The target is PTS sugar transporter subunit IIA from Verrucomicrobiaceae, possibly one domain of the full protein. All structures and binding effects described here are computed and would need confirming by experiment.

Target sequence: MQLASILTEQHIVPDMKSEDHWSAIAELVNYLDSQNLLAQESAPDVLAALEERERMTSTGIGSGVAIPHAFSEKIDHIIPVFGRSKTGIDFEAVDNCPVKFVILFIVPKAEYHMHLQTLAAIAKMFNNCTIRKDLIEAPDSAAILEILSRKASR

Starting design: QESEEFLEEMEKFLEEMFEMLAKDLRKEAKKNGKPISEKEVEKFIMIVESLIKIVKVDAKILLKQ

In silico complex, binder last:
């Protein structure tokens, strides 16, 4: 599975404003709601689930990447959003570095194999330092999506 | 059963993660023209440990019935 196969330009926030992981999660959930990408009136429940999961362990995995996520019994497909912060977000990441790429997703609880595939796709993409550099320099969401759509080199 | 299938998929995920991180280390060494430093190795170990921790928490949520 490629990460770009679940993203469109509508699922991208190219200039996040938040400075910590709690406000970053809220910013992205509010964005999804504003784009009508969440079920009507579900944003408070989605936010609560994401906050509960993040409280158990930080999802800042290092190299400027965070993967806040939650499971839901009320959806039948993954709902993703990709956020970029050029200034960095304190996610309490394992390497103590600011997070510049937040991949937030809500996963159907019955789809645990899809969840693991999604985590693998994120790790594979963001393990590439050239991809991370290009994403920082991208001018807009269309450029970001183009970069995320690239096949693994070599 | 279901728990065995999830554990097998989790093991496959971890194996793929380890291989990808090793590949990235080799690419960085080629790009810089230098052997991989101990600091770069420690950085990747921290990333792998973080992912293991995340997946362990997720497994508790998903296997709890």
């Amino acid at each position: 599975m490629q990460l770009a196969s679940i993203l469109t330009e509508q699922h991208i926030v190219p200039d996040m404003k938040s400075e910590d992981h709690w406000s970053a999660i809220a910013e992205l959930v509010n964005y999804l709601d504003s784009q009508n990408l969440l079920a009507q009136e579900s944003a408070p429940d989605v936010l609560a689930a994401l906050e509960e999961r993040e409280r158990m362990t930080s999802t800042g995995i290092g190299s400027g990447v965070a993967i806040p996520h939650a499971f839901s019994e009320k959806i039948d497909h993954i709902i993703p959003v990709f956020g970029r912060s050029k200034t960095g977000i304190d996610f309490e990441a394992v390497d103590n570095c600011p997070v510049k790429f937040v991949i937030l997703f809500i996963v159907p609880k019955a789809e645990y194999h899809m969840h693991l595939q999604t985590l693998a796709a994120i790790a594979k993409m963001f393990n590439n330092c050239t991809i991370r550099k290009d994403l920082i320099e991208a001018p807009d969401s269309a450029a970001i999506l183009e970069i995320l759509s690239r096949k693994a080199s070599r | 059963q279901e728990s065995e299938e999830f554990l097998e998929e989790m093991e496959k995920f971890l194996e793929e993660m380890f291989e990808m991180l090793a590949k990235d280390l080799r690419k960085e060494a080629k790009k810089n023209g230098k052997p991989i430093s101990e600091k770069e190795v420690e950085k990747f170990i921290m990333i792998v440990e973080s992912l293991i921790k995340i997946v362990k928490v997720d497994a508790k949520i998903l296997l709890k019935q």

The starting design is a 65-residue minibinder that lays two helices against the target. On its first helix, Phe6, Glu9, Phe13, Met17 and Met20 follow a helical stretch of the target from Tyr112 to Lys124. On its second, Met46 and Ser50 meet target Val94, Leu51 meets target Ile61, and Ile54 rests on target Thr59 and Ile67 while making a backbone hydrogen bond with target Arg53. Binder Asp58 forms a salt bridge with that arginine and hydrogen bonds with target His69 and His115. Further along, binder Val57 and Ile61 cover target Met56, and binder Leu62 lies against target Phe71, Lys109 and Tyr112.

Each design mutates the running best, initially the starting design, and is compared with it. Mutations always refer to the binder and carry forward only when the running best changes.

What consequence does F13Q/L21R/E28L have for binding?

Result: Predicted binding is about the same. Binder Gln13 gives up the phenylalanine's packing on target Leu119 and Ala120, Arg21 only grazes target Asn127, and position 28 stays out of contact. Binder Ile47 and Leu51 gain packing on target Ile61 and Leu119, respectively, which may compensate.

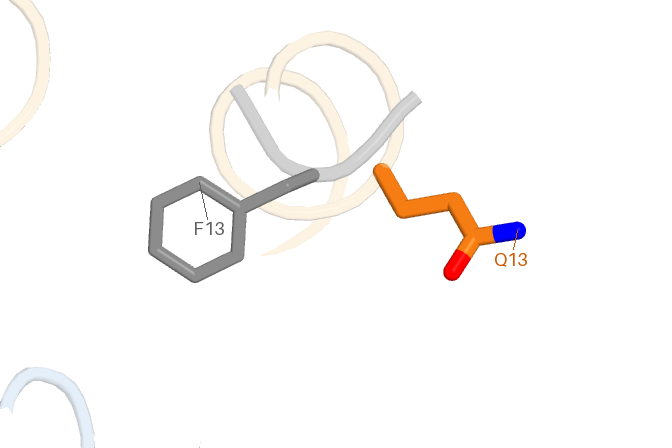
F13Q with the old binder laid onto the new pose, the old side chain gray and the new one orange; target residues, blue in the close-ups, are too distant to appear here. Each close-up shows one of several predicted models, with close polar atoms joined by dashes; the text follows the consensus of the predictions, so the two can differ.

Suppose M20D/D58E/L62T is introduced. What happens to binding?

Result: Predicted binding decreases sharply, and no reliable pose emerges. Binder Met20 and Leu62 had supplied nonpolar packing, and Asp58 a network of polar bonds. Shorter polar groups at 20 and 62 and a longer acid at 58 could each disturb the fit, but their effects cannot be separated here.

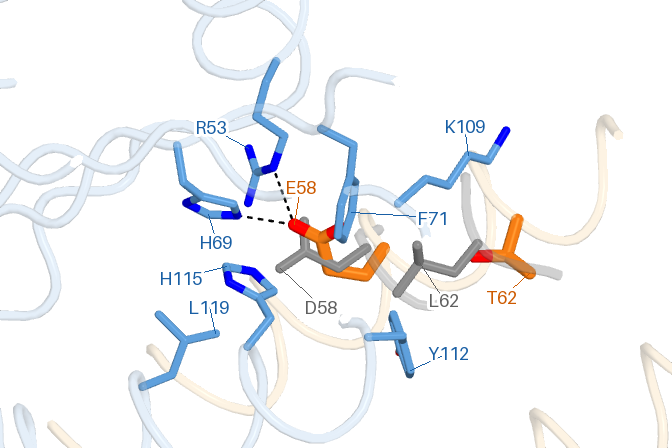
D58E and L62T with target Arg53, His69, Phe71, Lys109, Tyr112, His115 and Leu119.

Does the Q65N variant hold onto the target as well as before?

Result: Yes, about as well, according to the prediction. Gln65, at the binder's tail, has no lasting contact, and the shorter asparagine merely brushes target Lys109.

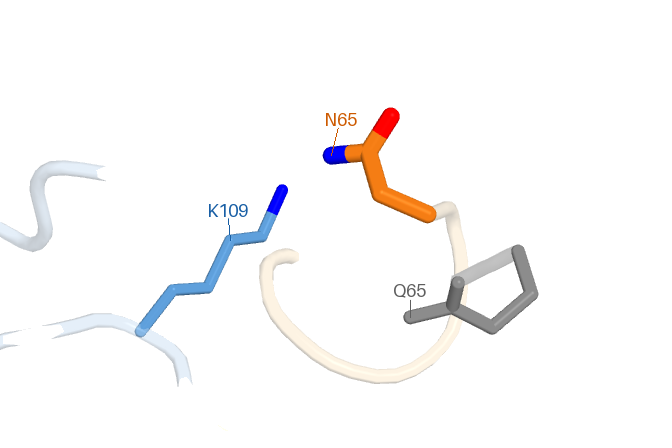
Q65N with target Lys109.

How does L21K affect binding?

Result: Computed binding is essentially unchanged. Binder Leu21 has no stable contact, whereas lysine reaches target Asn127 with a hydrogen bond. Such a bond at the edge of an interface probably gains little over bonding with water.

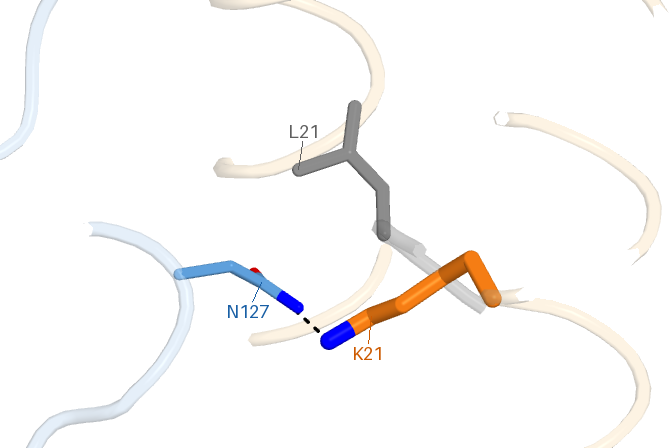
L21K with target Asn127.

If M10E/F13V/L51K is introduced, what happens to binding?

Result: Binding is predicted to fall steeply, with no dependable pose. Binder Met10 had grazed target Leu116, Phe13 had covered target Leu119 and Ala120, and Leu51 had met target Ile61. Placing charges beside these nonpolar residues while shrinking the phenylalanine is plausibly costly, though no single mutation can be blamed.

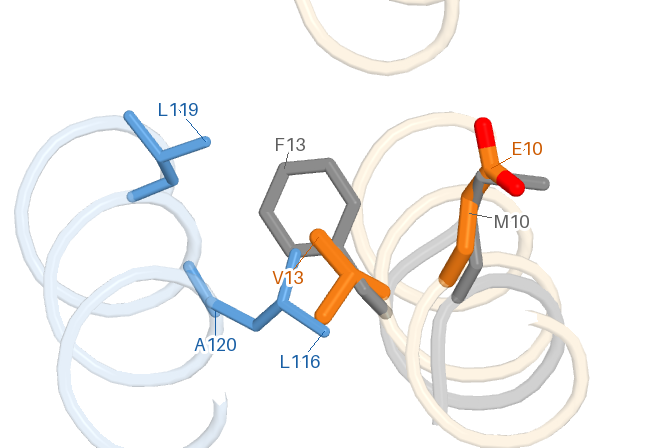
F13V and M10E with target Leu116, Leu119 and Ala120.

Does the F13L variant keep its grip on the target?

Result: Yes, the modelled grip is much the same. Binder position 13 trades target Leu119 and Ala120 for Leu116, while binder Met17 picks up target Leu119 and Leu21 picks up target Ala123. The neighbors seem able to make up for the missing ring.

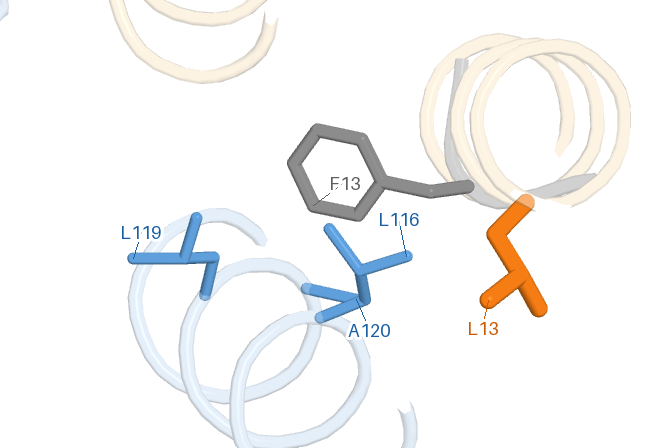
F13L with target Leu116, Leu119 and Ala120.

What does I47L do to binding?

Result: Predicted binding becomes stronger, and this design becomes the running best. Binder Ile47 only skims the target loop from Ile61 to Ser63, whereas leucine packs against that loop's Ile61. Branching farther from the backbone may give it a better reach. Binder Asp24 also gains a salt bridge with target Lys124 and Leu21 packs on target Ala123, although Met46 loses target Val94.

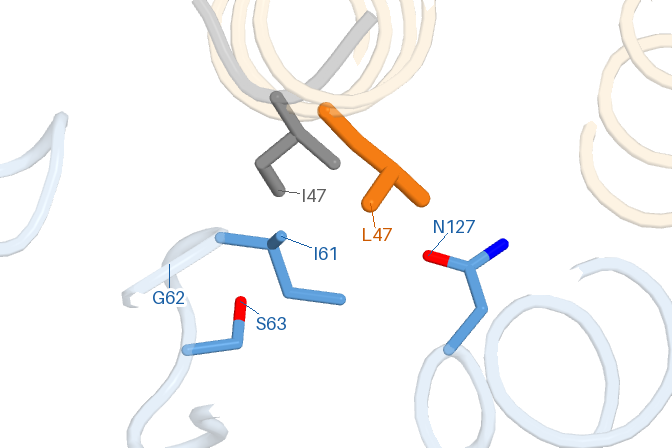
I47L with target Ile61, Gly62, Ser63 and Asn127.

Suppose E9M is added. How does binding respond?

Result: Binding is expected to stay put. In the running best, binder Glu9 packs on target Tyr112. Methionine keeps that contact and adds target His113, without a clear benefit.

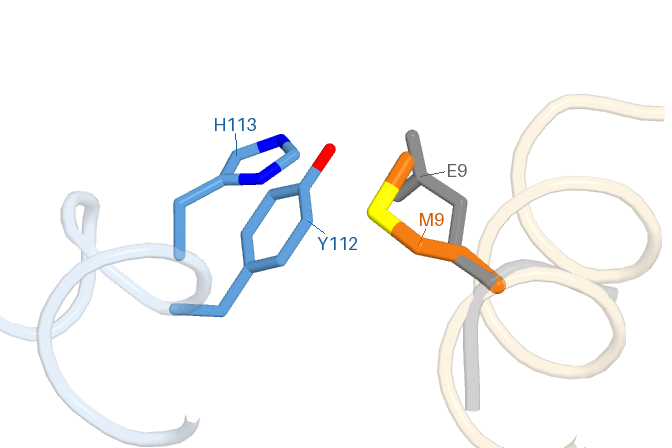
E9M with target Tyr112 and His113.

Does the K27R variant hold on as well as the running best?

Result: Yes, the prediction is about level. Binder Lys27 makes no persistent contact. Arginine brings its positive charge near target Lys124, but any repulsion appears small or is offset as binder Met46 regains target Val94.

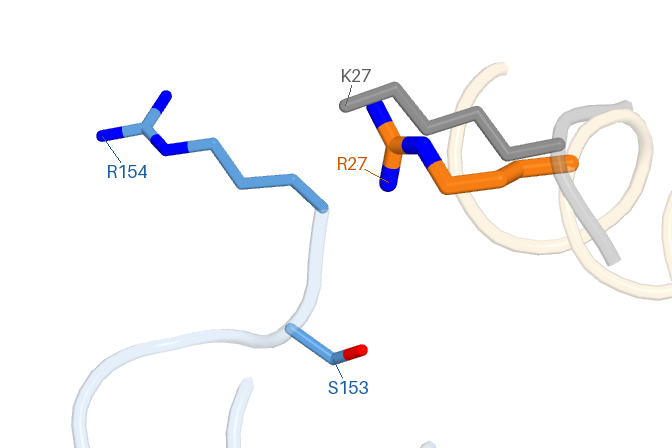
K27R with target Ser153 and Arg154.

What consequence does E9N/K27W/V55Y have for binding?

Result: Predicted binding becomes much weaker. Binder Asn9 retains only a glancing contact with target Tyr112, and Trp27 finds no partner. Val55 had lightly touched target Leu119, while Tyr55 packs on target Leu116. The large ring may crowd the interface, but the contacts do not clearly explain so large a loss.

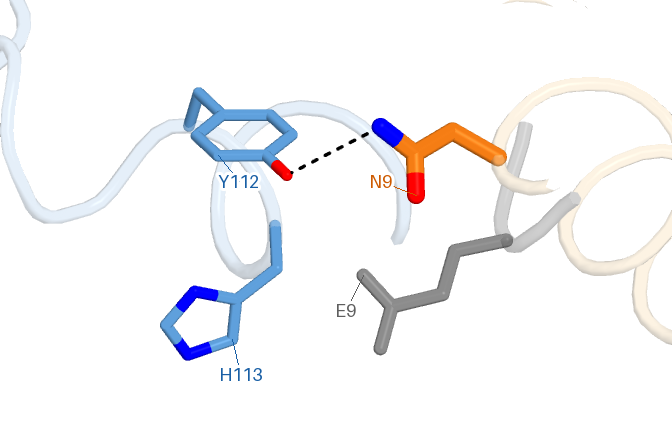
E9N with target Tyr112 and His113.

What happens to binding when D24Y is introduced?

Result: Computed binding decreases. Binder Asp24 pairs with target Lys124, and tyrosine replaces that salt bridge with packing on target Asn127. Binder Phe13, Met20 and Phe44 gain contacts and Leu21 loses one, yet the design falls behind, suggesting that the charge pair is worth more than the added packing.

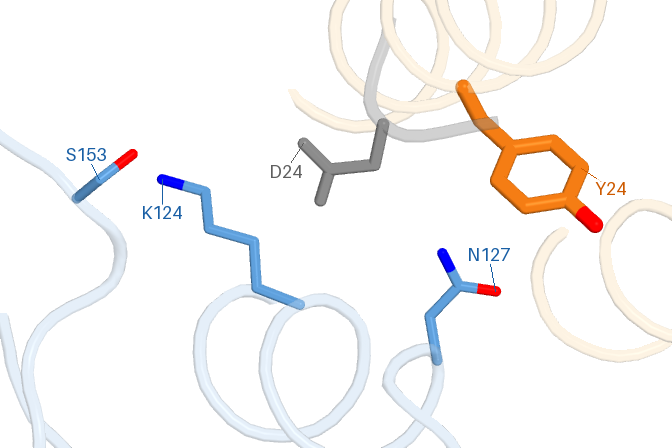
D24Y with target Lys124, Asn127 and Ser153.

Does the L51F/V57Y/L62F variant still hold on as well?

Result: No, it is predicted to hold on less well. Binder Phe51 extends from target Ile61 to Leu119 and Ala123, and Phe62 adds target Tyr112 to Phe71 and Lys109. Binder Tyr57 keeps target Met56 and Thr57 but loses Arg53, and Ser50 loses target Val94. Three new rings may be too bulky together.

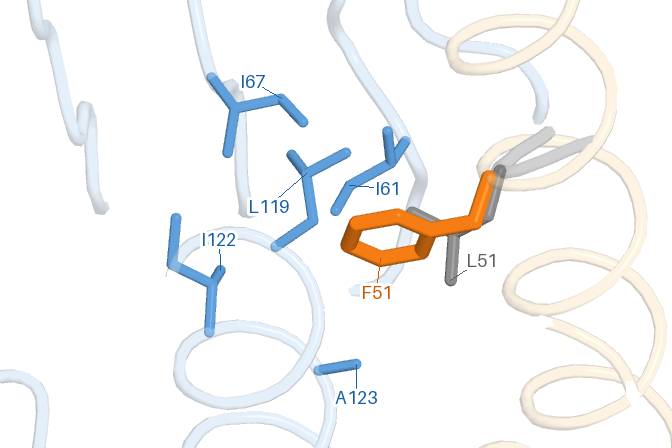
L51F with target Ile61, Ile67, Leu119, Ile122 and Ala123.

What effect does D58E have on its own?

Result: Modelled binding becomes far weaker. Binder Glu58 still hydrogen bonds with target His69 and His115, and adds a bond to target Tyr112. However, the salt bridge with target Arg53 disappears, as does binder Ile54's backbone hydrogen bond with that arginine. The charge is the same, so the extra methylene probably misplaces the carboxylate. This mutation could also account for the drop with M20D/D58E/L62T.

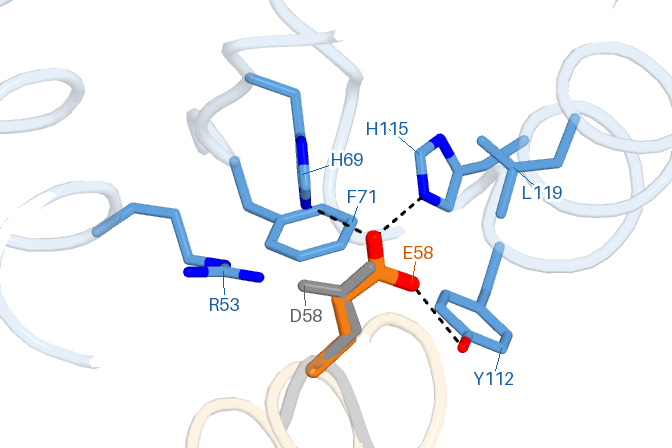
D58E with target Arg53, His69, Phe71, Tyr112, His115 and Leu119.

Suppose K27M/I54T/I61K is introduced. What happens to binding?

Result: Predicted binding decreases. Binder position 27 remains out of contact, and Lys61 keeps the packing on target Met56 while adding a salt bridge with target Glu52. Binder Thr54 loses the isoleucine's packing on target Thr59 and Ile67 and the backbone bond with target Arg53. The smaller, polar threonine is the likeliest cause, though it is not tested alone.

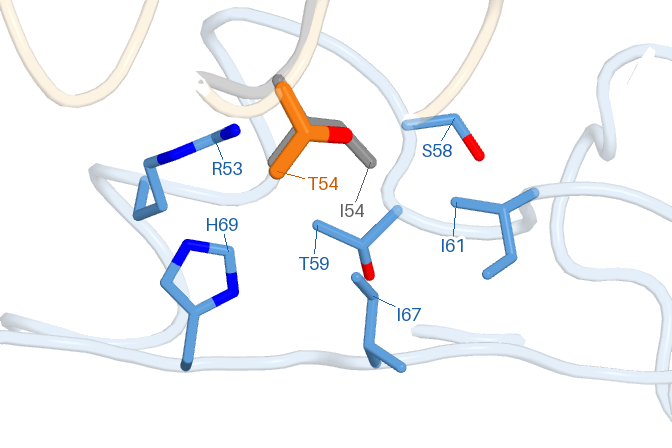
I54T with target Arg53, Ser58, Thr59, Ile61, Ile67 and His69.

With L51F alone, does the binder hold on as well as before?

Result: Yes, about equally well in the model. Binder Phe51 again adds target Leu119 and Ala123 to the leucine's contact with target Ile61, while Ser50 loses target Val94. Since this ring is tolerated, the loss with L51F/V57Y/L62F probably involves one or both of the other two.

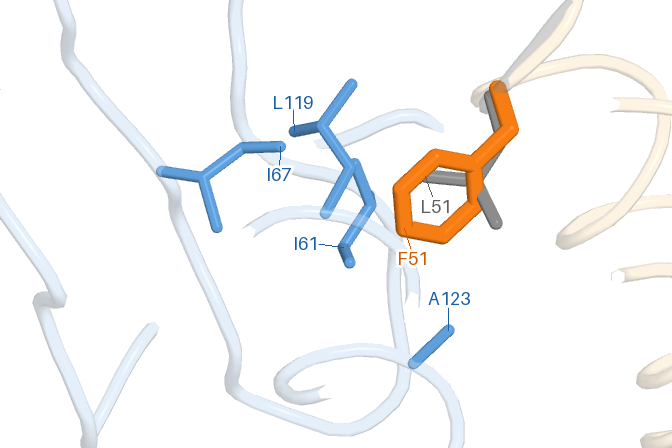
L51F with target Ile61, Ile67, Leu119 and Ala123.

What consequence does M10N have for binding?

Result: Binding is predicted to strengthen, making this the running best, with I47L retained. Binder Met10 packs on target Tyr112, and asparagine keeps that packing while adding a hydrogen bond. A small amide plausibly suits a partner with both a ring and a polar hydroxyl. Binder Glu9 also shifts from target Tyr112 to Leu116, Met46 regains target Val94, and Leu51 loses target Ile61.

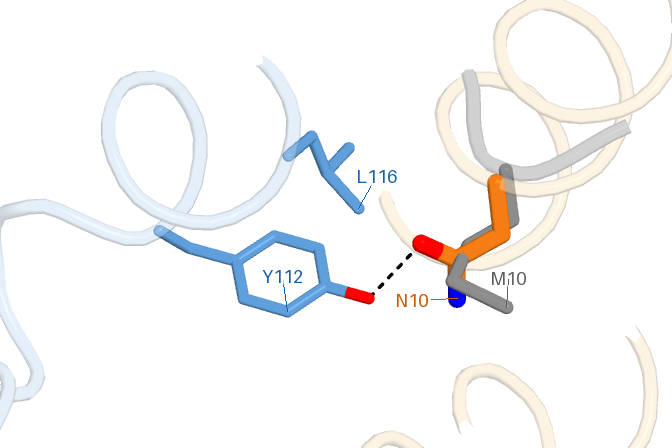
M10N with target Tyr112 and Leu116.

If V57A is introduced, how does binding change?

Result: Predicted binding hardly moves. Binder Val57 packs on target Arg53, Met56 and Thr57, and alanine keeps only Met56. Binder Lys60 now also settles on that methionine, perhaps making up the difference.

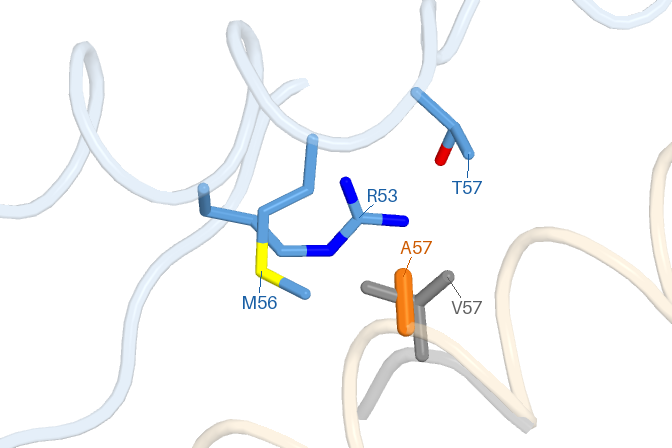
V57A with target Arg53, Met56 and Thr57.

Does the F6L/E9M/V57A variant hold onto the target as well as before?

Result: Yes, and better still by prediction, so it becomes the running best. Binder Leu6 keeps the phenylalanine's contact with target Tyr112. Binder Met9 trades the glutamate's hydrogen bond with target His113 for packing across target Tyr112, His113 and Leu116, and Ala57 and Lys60 again share target Met56. V57A alone is neutral, as is E9M on an earlier background, and F6L is never isolated. The gain could come from F6L or from the combination.

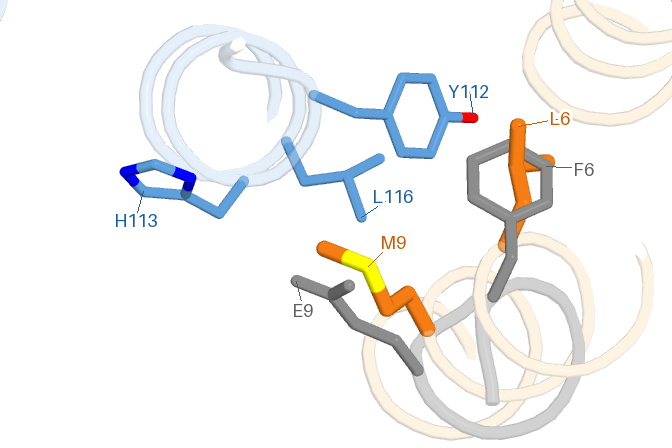
E9M and F6L with target Tyr112, His113 and Leu116.

That design is the best overall. It carries F6L/E9M/M10N/I47L/V57A, has a confidently modelled interface, and is predicted to bind far better than the starting design.

Final design: QESEELLEMNEKFLEEMFEMLAKDLRKEAKKNGKPISEKEVEKFIMLVESLIKIVKADAKILLKQ

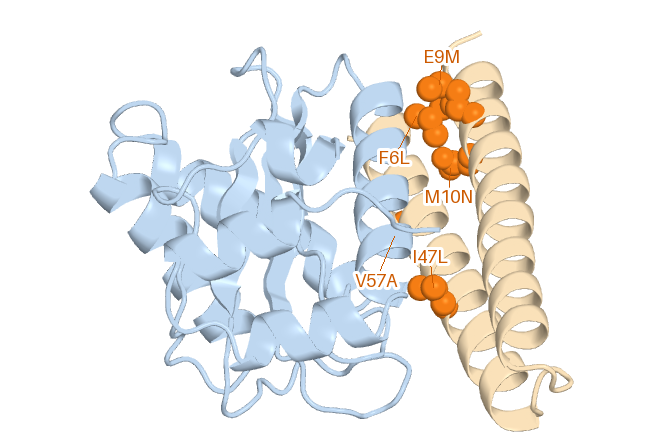
The whole final complex, with the target pale blue, the binder pale orange and side chains that differ from the start as orange spheres.

The predictions favor a binder anchored by aspartate at position 58, bonded to target Arg53, His69 and His115. Around it, they favor keeping Ile54 against target Ile67, Leu62 against target Phe71, and leucine at 47 to reach the target's Ile61 loop. On the first helix, they favor asparagine at 10 to bond with target Tyr112, flanked by the nonpolar pair Leu6 and Met9, and aspartate at 24 opposite target Lys124. Binder positions 13 and 51 accept leucine or phenylalanine, 57 accepts valine or alanine, and the substitutions tried singly at 21, 27 and 65 matter little.

The clearest changes to avoid are lengthening binder Asp58 to glutamate and exchanging Asp24 for tyrosine. Combined mutations also caution, less firmly, against charges at 10 and 51, threonine at 54, and large rings at 55, 57 or 62. On this target, predicted binding appears to depend more on well-placed polar bonds and snug packing than on added bulk.